Scientist: The target is a BolA-like protein from Trypanosomatidae: MFRVAPRLLAAYTAADIQAKLESSEALKPVQSVRVVDVSAGCGSFFNIDIVSPVFQGKSLIQQHRLVNSVLEEEISTIHGFTLNTKSK

The starting antibody Fv, numbered sequentially along each chain, is: VH: QVQLQQSGAELVKPGASVKISCKASGVSFKAYDVNWVKQRPGKGLEWIGQIFPGEGDTNYNGKFKGKATLTADKSSSTAYMQLSSLSSEDSAVYFCARAIDIGRDEILDYWGQGTSVTVSS VL: DIQMTQTTSSLSASLGDRVTISCRASQDIDGKLNWYQQKPDGTVKLLIYYADKLESGVPSRFSGSGSGTDYSLTISNLEQEDIATYFCQQSYSYPFTFGGGTKLEIK

Predicted complex (target, then binder):
């Protein structure tokens, strides 16, 4: 009897990623987060949209570095993601 | 300070292989593509390819398919490039560079110090 | 592949001068153009990303401009530390490609 290979089980869900972003001290206050699994629920690709005033005064590269640092472990387990950051 | 540390210079014979390492220190590794770039003396820069350390996904410049093989070990924060069947055209400085993707641009934001490879008979 | 052309391969200028380095893409690259500095010791660093955005820690005497196929890097008030080779690079499509470089020397 064959089992589905472990690589088909998501390490993190879109909800896990959203909760991580919403609870992060580095990103507070978080005005909104939207995380969509675009891999049909496989947990391998996510579109991430985040709005936080913490991004005010930061360059785009600095905003992305900050989010990537919060999600380092999650990002390291997936094939890809898109990230859109806004201050308002 | 160099945040990507590359292995030392290599002097090798034609037909041999060489493996260059690139270790991240003081910067995040797991969440970023590692890119490799070739520079021949007096020449411009050529993009070789990139690897994502998570699942090890690679994307090669077609000119380097069969020449370069990219691997990574995320537990040691180290990326590798192997060059095979070396010839004089492979004599160059090879850089690793971390890439950050901001959606509208992909940027090589930190570079290693370069590794000189010399292929001599 | 997108060809990136820096027609000036070397440039000589005096301290305090303003210089402009040009870069042309073989097609519209939608502003996805980065600039790198390679010092004489071989070290490379990011200066400008997305055509006109300055990396952290880069002096404000560096600026980028351009759109479509035509881009430029401007260095005002040249200093001795600006002796380097400058490369443009497109990130619009794979493979990423670089200009041939412009070597800046100070008289």
């Amino acid at each position: 009897m064959f089992r589905v290979a472990p690589r088909l089980l998501a390490a993190y869900t879109a909800a896990d990623i959203q909760a991580k972003l919403e609870s992060s001290e580095a990103l507070k206050p978080v005005q909104s987060v939207r995380v969509v699994d675009v891999s049909a629920g496989c947990g391998s690709f996510f579109n991430i949209d985040i709005v936080s005033p913490v991004f005010q005064g930061k360059s785009l590269i600095q905003q992305h570095r900050l989010v990537n640092s919060v999600l380092e472990e999650e990002i390291s387990t997936i094939h890809g993601f898109t990230l859109n950051t806004k201050s308002k | 300070q160099v945040q990507l540390q590359q292995s030392g210079a290599e002097l090798v014979k034609p037909g041999a292989s060489v493996k260059i390492s690139c270790k991240a220190s003081g910067v995040s590794f797991k969440a970023y593509d590692v890119n490799w770039v070739k520079q021949r003396p007096g020449k411009g820069l050529e993009w070789i390819g990139q690897i994502f350390p998570g699942e090890g996904d690679t994307n090669y410049n077609g000119k380097f398919k069969g020449k370069a093989t990219l691997t990574a070990d995320k537990s040691s924060s180290t990326a590798y490039m192997q060059l095979s069947s070396l010839s004089s055209e492979d004599s160059a400085v090879y850089f690793c560079a971390r890439a950050i993707d901001i959606g509208r641009d992909e940027i090589l934001d930190y570079w290693g110090q370069g590794t000189s490879v010399t292929v001599s008979s | 592949d997108i060809q990136m052309t820096q027609t000036t391969s070397s440039l000589s200028a005096s301290l305090g001068d303003r210089v402009t380095i040009s870069c042309r893409a073989s097609q519209d690259i939608d502003g996805k153009l980065n600039w790198y500095q390679q010092k004489p010791d071989g070290t490379v660093k990011l200066l400008i990303y997305y055509a006109d955005k300055l990396e952290s820690g880069v002096p404000s005497r560096f600026s980028g401009s351009g759109s479509g196929t035509d881009y430029s890097l401007t260095i005002s008030n040249l200093e001795q530390e600006d002796i380097a080779t400058y490369f443009c690079q497109q990130s619009y499509s794979y493979p990423f490609t670089f200009g041939g470089g412009t070597k800046l020397e100070i008289k």

All structures and binding outcomes here are computed, not measured.

What happens with VH S28->D and VH I107->L? S28 in CDR-H1 hydrogen-bonds to target E72, and I107 in CDR-H3 packs against target I61.

Colleague: This candidate is expected to be a weaker binder, so the start remains the working design. Its placement is too uncertain to give new contacts. Aspartate may repel target E72, and leucine may fit differently against I61, but the effects cannot be separated.

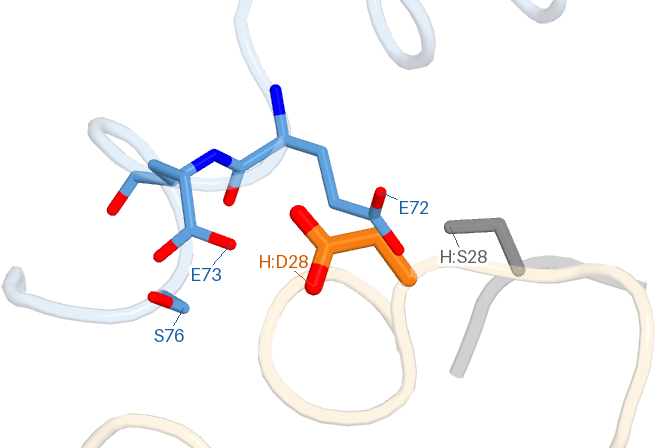
VH S28->D overlaid on the earlier pose near target E72, E73 and S76, with the old side chain gray, the new one orange and target residues blue. These views use one predicted model apiece and draw its polar contacts as dashes; the discussion ignores those that don't recur across predictions.

Scientist: VH K30 in CDR-H1 forms a salt bridge with target E73 and rests against S76. What about K30->N?

Colleague: A weaker binder is expected, and the lysine stays. No reliable pose emerges. Asparagine is shorter and neutral, so giving up the salt bridge may be the cost in this design.

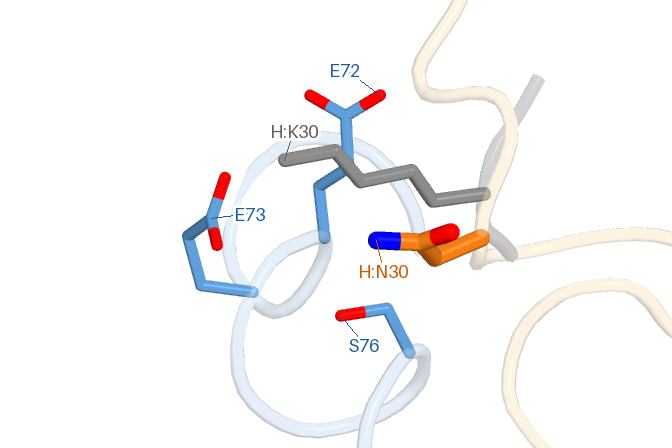
VH K30->N overlaid on the earlier pose near target E72, E73 and S76.

Scientist: And VH I102->K? That CDR-H3 isoleucine sits against target L60, I61 and H64.

Colleague: The candidate is expected to be a much weaker binder and is dropped. Its position on the target is unresolved, but a charge probably suits this largely hydrophobic patch poorly, especially with target R65 nearby.

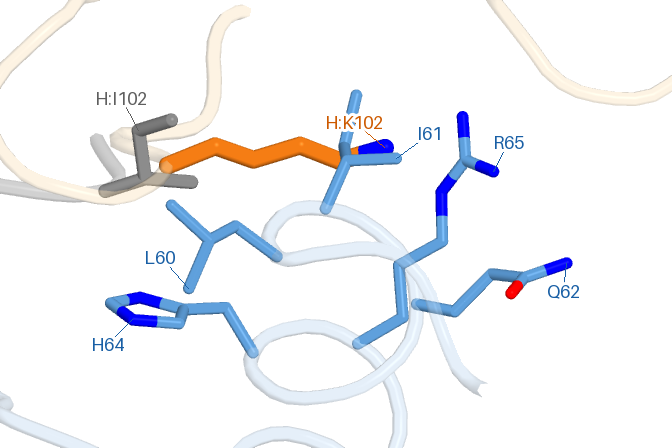
VH I102->K overlaid on the earlier pose near target L60, I61, Q62, H64 and R65.

Scientist: Take VH F29->L with VL S56->I. F29 in CDR-H1 only grazes target E72, while S56 in CDR-L2 hydrogen-bonds to target Q62.

Colleague: This one is expected to be a stronger binder and becomes the working design. VH L29 makes no consistent target contact, and VL I56 packs against target Q62. Added packing may outweigh the lost hydrogen bond, or the leucine may adjust CDR-H1 from within; neither mutation can take sole credit.

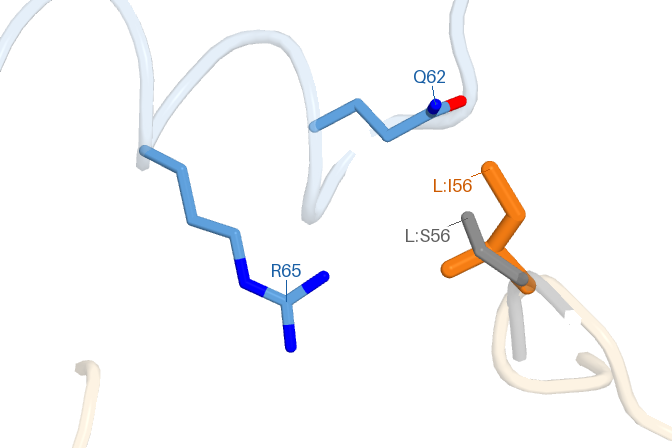
VL S56->I beside target Q62 and R65.

Scientist: VH Y32 in CDR-H1 leans on target N68, and framework residue VL Y49 on target I61. What do Y32->L and Y49->V do together?

Colleague: They are expected to give a far weaker binder, so both tyrosines stay. The complex cannot be modelled with confidence. Smaller aliphatic side chains may leave gaps where the broad rings cover the target helix, though either mutation could be responsible.

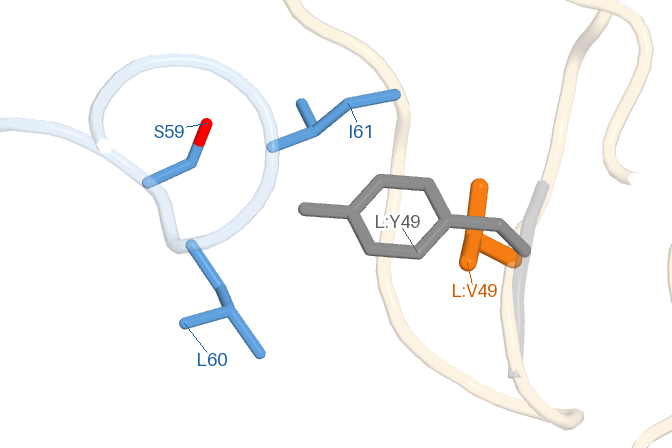
VL Y49->V overlaid on the earlier pose near target S59, L60 and I61.

Scientist: What about VH R104->G in CDR-H3, where the arginine lies against target L60?

Colleague: Expect a much weaker binder, leaving the working design unchanged. There is no dependable pose to inspect. Glycine offers no side chain to cover target L60, and it may also make the loop too flexible.

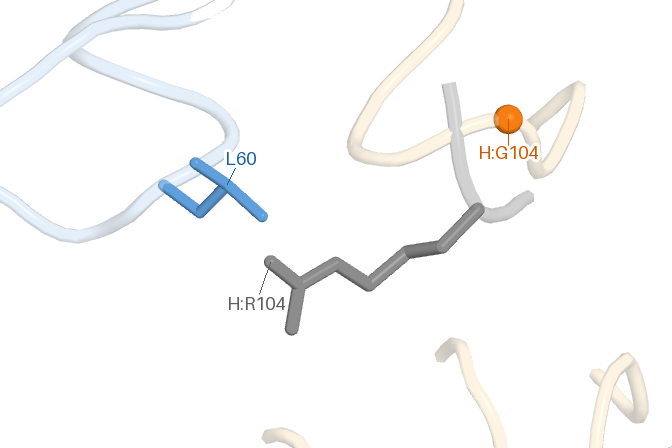
VH R104->G overlaid on the earlier pose near target L60.

Scientist: And VH R104->I, replacing that same arginine against target L60?

Colleague: That is expected to be a stronger binder, and it is carried forward. Isoleucine also packs on target L60. Together with the glycine result, this suggests the position needs nonpolar bulk, which arginine supplies through its carbon chain and isoleucine supplies without a charge.

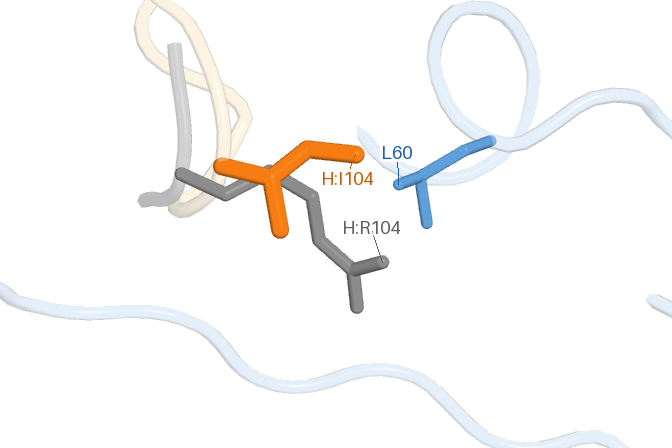
VH R104->I beside target L60.

Scientist: How does VH G54->L fare with VH D101->H? G54 in CDR-H2 just brushes target S76, and D101 in CDR-H3 now hardly reaches target H64.

Colleague: The pair is expected to make a far weaker binder and is set aside. With no trustworthy pose, the cause is unclear. Either residue might shape its loop: glycine permits unusual backbone turns, and aspartate often stabilizes them.

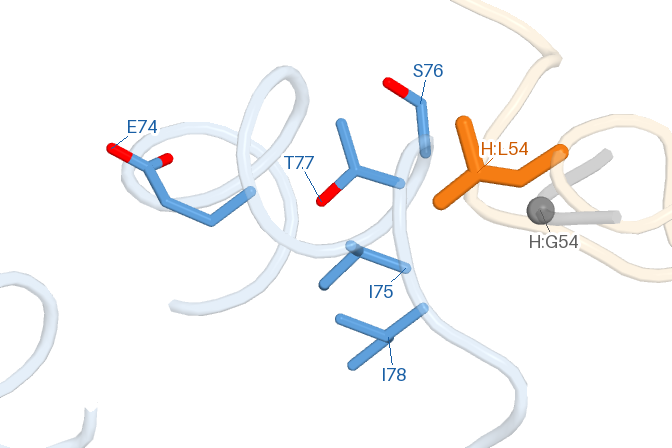
VH G54->L overlaid on the earlier pose near target E74, I75, S76, T77 and I78.

Scientist: Consider VH I107->K with VL S93->K. I107 packs against target I61, while S93 in CDR-L3 has no lasting target contact.

Colleague: This candidate is expected to be a much weaker binder, so neither is kept. Its placement is uncertain. I suspect VH K107, which would bring positive charge toward hydrophobic target I61 and positive R65, but the VL mutation may contribute.

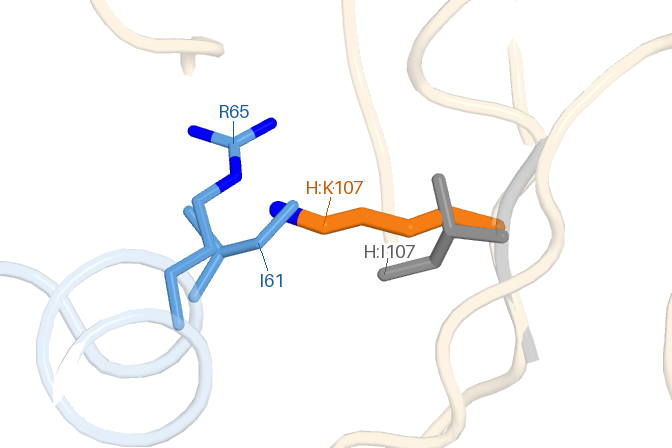
VH I107->K overlaid on the earlier pose near target I61 and R65.

Scientist: VH I100 in CDR-H3 touches target I61, H64 and R65. What does I100->S do?

Colleague: A far weaker binder is expected, and the isoleucine stays. The prediction yields no firm pose. Small, polar serine probably cannot fill the space between these helix side chains.

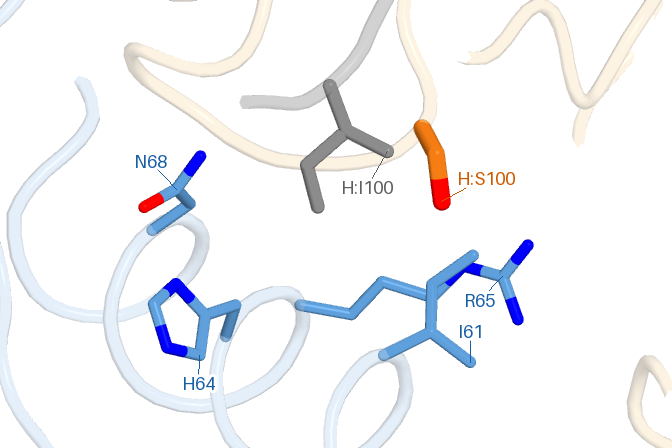
VH I100->S overlaid on the earlier pose near target I61, H64, R65 and N68.

Scientist: What about VH F52->A with VH D109->P? F52 in CDR-H2 rests on target I75, and D109 in CDR-H3 packs against target R65 and forms a salt bridge with it.

Colleague: Together they are expected to produce a much weaker binder, which is discarded. New contacts cannot be read reliably. Alanine removes the ring, while proline removes the charge and constrains the backbone; any of these could matter.

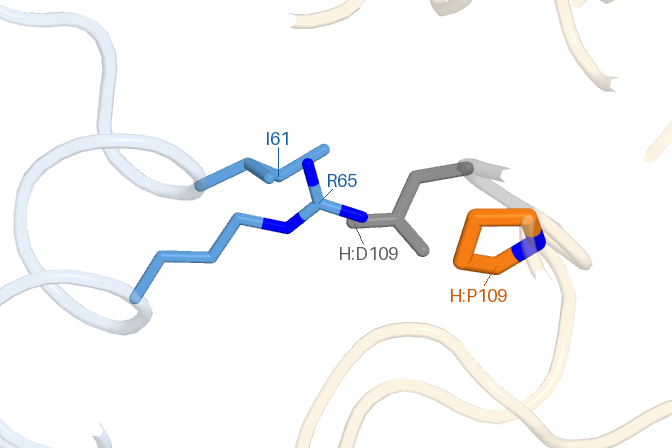
VH D109->P with target I61 and R65.

Scientist: And VH D101->Y alone, where the aspartate only skims target H64?

Colleague: It is expected to be a far weaker binder, so D101 remains. No convincing pose results, and the slight original contact does not explain the loss. The aspartate may support the shape of CDR-H3, which would also fit the histidine candidate.

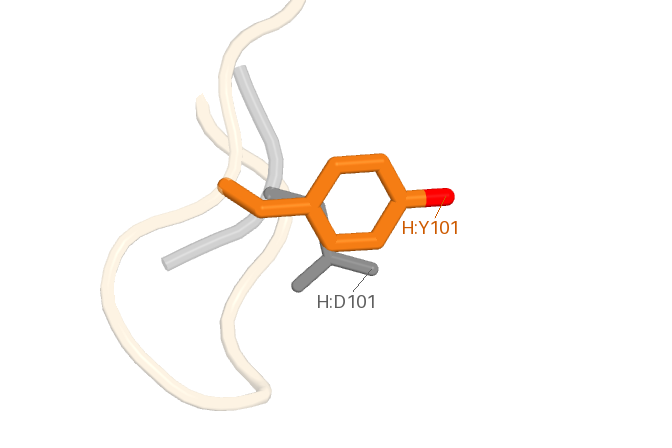
VH D101->Y overlaid on the earlier pose, with no target residue close enough to draw.

Scientist: Take VH A31->V with VH I102->V. A31 in CDR-H1 sits against target I75, and I102 against target L60, I61 and H64.

Colleague: A much weaker binder is expected, and neither mutation is adopted. Yet VH V31 touches target N68, E72 and I75, and VH V102 keeps the isoleucine's partners. Those contacts do not explain the outcome. Crowding at 31 or looser packing at 102 is possible.

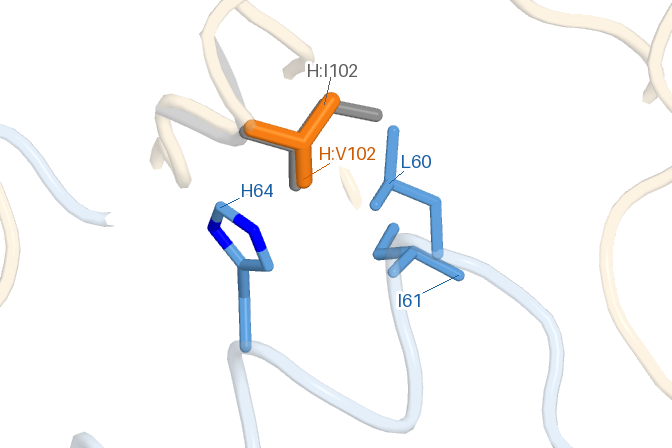
VH I102->V beside target L60, I61 and H64.

Scientist: What does VH K30->N do in the present working design? The lysine now packs against target E72 and S76 and still pairs with E73.

Colleague: It is expected to be a comparable binder, and the working design keeps K30. Asparagine only grazes target S76, and VH S28 loses its hydrogen bond to target E72, while VH E55 gains packing on target T77. Since this mutation scores as a loss in the starting design, the salt bridge's value seems to depend on context.

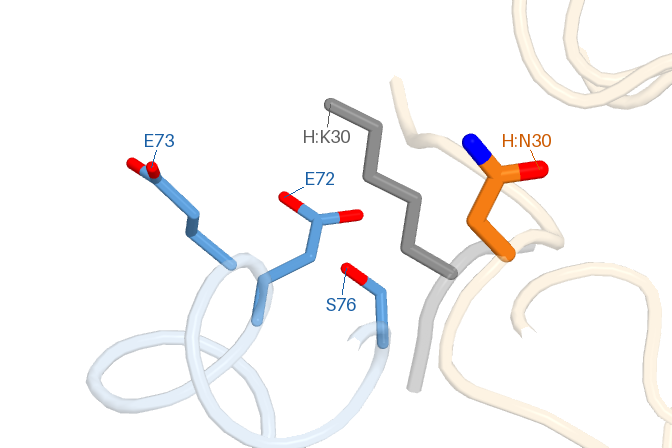
VH K30->N beside target E72, E73 and S76.

Scientist: How about VH G54->R with VL Y49->F? The glycine has marginal contact with target S76, and the tyrosine lies against target I61.

Colleague: This is expected to be a far weaker binder, so it goes no further. Its pose is unresolved. Position 54 may have no room for a large side chain, or the tyrosine's hydroxyl may matter, but neither position is tested alone.

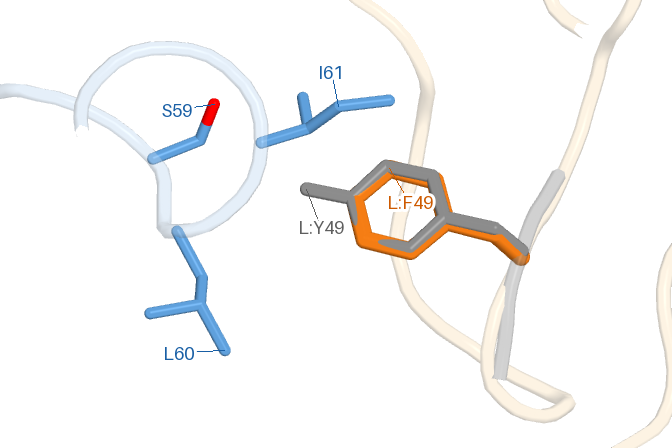
VL Y49->F overlaid on the earlier pose near target S59, L60 and I61.

Scientist: And VH I100->E with VL E55->I? I100 packs against target I61, H64 and R65, while VL E55 in CDR-L2 forms a salt bridge with R65.

Colleague: The expectation is a much weaker binder, and both original residues stay. The modelled placement is unreliable. Glutamate at VH 100 could in principle pair with target R65, but like serine it sacrifices hydrophobic packing. Losing the VL salt bridge may add to the cost.

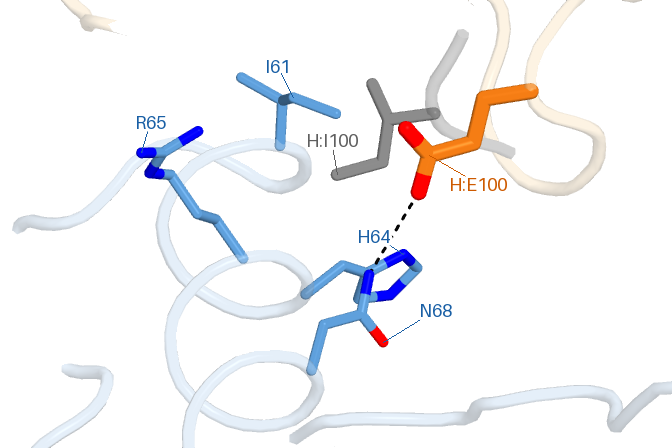
VH I100->E with target I61, H64, R65 and N68.

Scientist: What about VH E55->L with VL I56->D? This glutamate, in CDR-H2, rests against target H79, and the isoleucine against target Q62.

Colleague: The candidate is expected to be a stronger binder and becomes the working design. VH L55 packs against target T77 and H79. VL D56 still packs on target Q62, hydrogen-bonds to S59 and Q62, and forms a salt bridge with R65.

Elsewhere, VH F52 gains contact with target S76, VH S28 now bonds to target E72 through backbone, and VH K74 loses its hydrogen bond to the target S76 backbone. Both the leucine's packing and the aspartate's polar network plausibly help, but their shares are unknown.

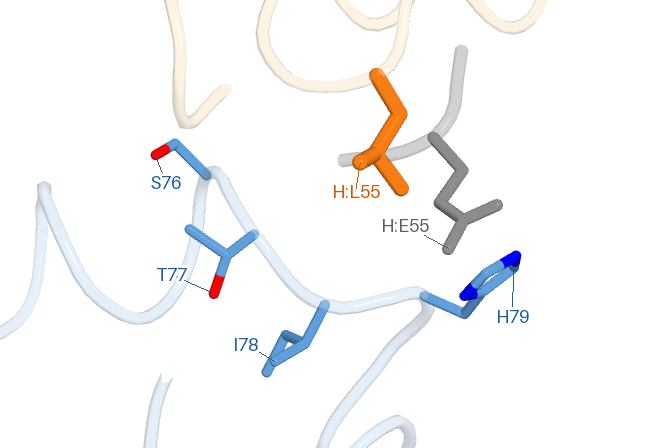
VH E55->L beside target S76, T77, I78 and H79.

Scientist: Which design comes out best overall?

Colleague: That one, carrying VH F29->L, E55->L and R104->I, with VL S56->D. It is expected to be a far stronger binder than the start, though its predicted interface is only moderately confident.

Its sequence is: VH: QVQLQQSGAELVKPGASVKISCKASGVSLKAYDVNWVKQRPGKGLEWIGQIFPGLGDTNYNGKFKGKATLTADKSSSTAYMQLSSLSSEDSAVYFCARAIDIGIDEILDYWGQGTSVTVSS VL: DIQMTQTTSSLSASLGDRVTISCRASQDIDGKLNWYQQKPDGTVKLLIYYADKLEDGVPSRFSGSGSGTDYSLTISNLEQEDIATYFCQQSYSYPFTFGGGTKLEIK

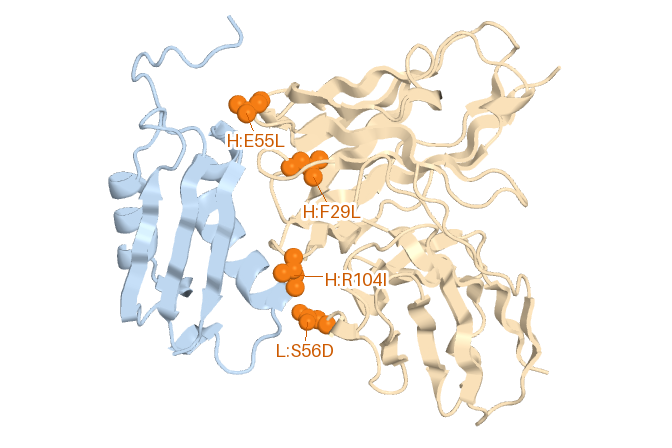
The whole final complex, with the target pale blue, the binder pale orange and side chains that differ from the start as orange spheres.

Scientist: So what does this target want from a binder?

Colleague: The predictions favor hydrophobic cover over target L60, I61 and H64, supplied by isoleucines at VH 100, 102, 104 and 107, alongside VL Y49. They also favor acidic partners around target R65: VH D109, VL E55 and VL D56, the last also bonding to target S59 and Q62.

Further along, the best design places VH Y32 on target N68, small VH A31 and aromatic VH F52 on I75, and nonpolar VH L55 on T77 and H79. VH S28 and K30 meet acidic target E72 and E73, although the lysine is not always needed.

The predictions argue against charged or very small replacements for the CDR-H3 isoleucines, and against bulky rings at VH D101 despite its slight contact. With less certainty, because those mutations come in pairs, they favor keeping VH G54 and the contacting aromatic residues.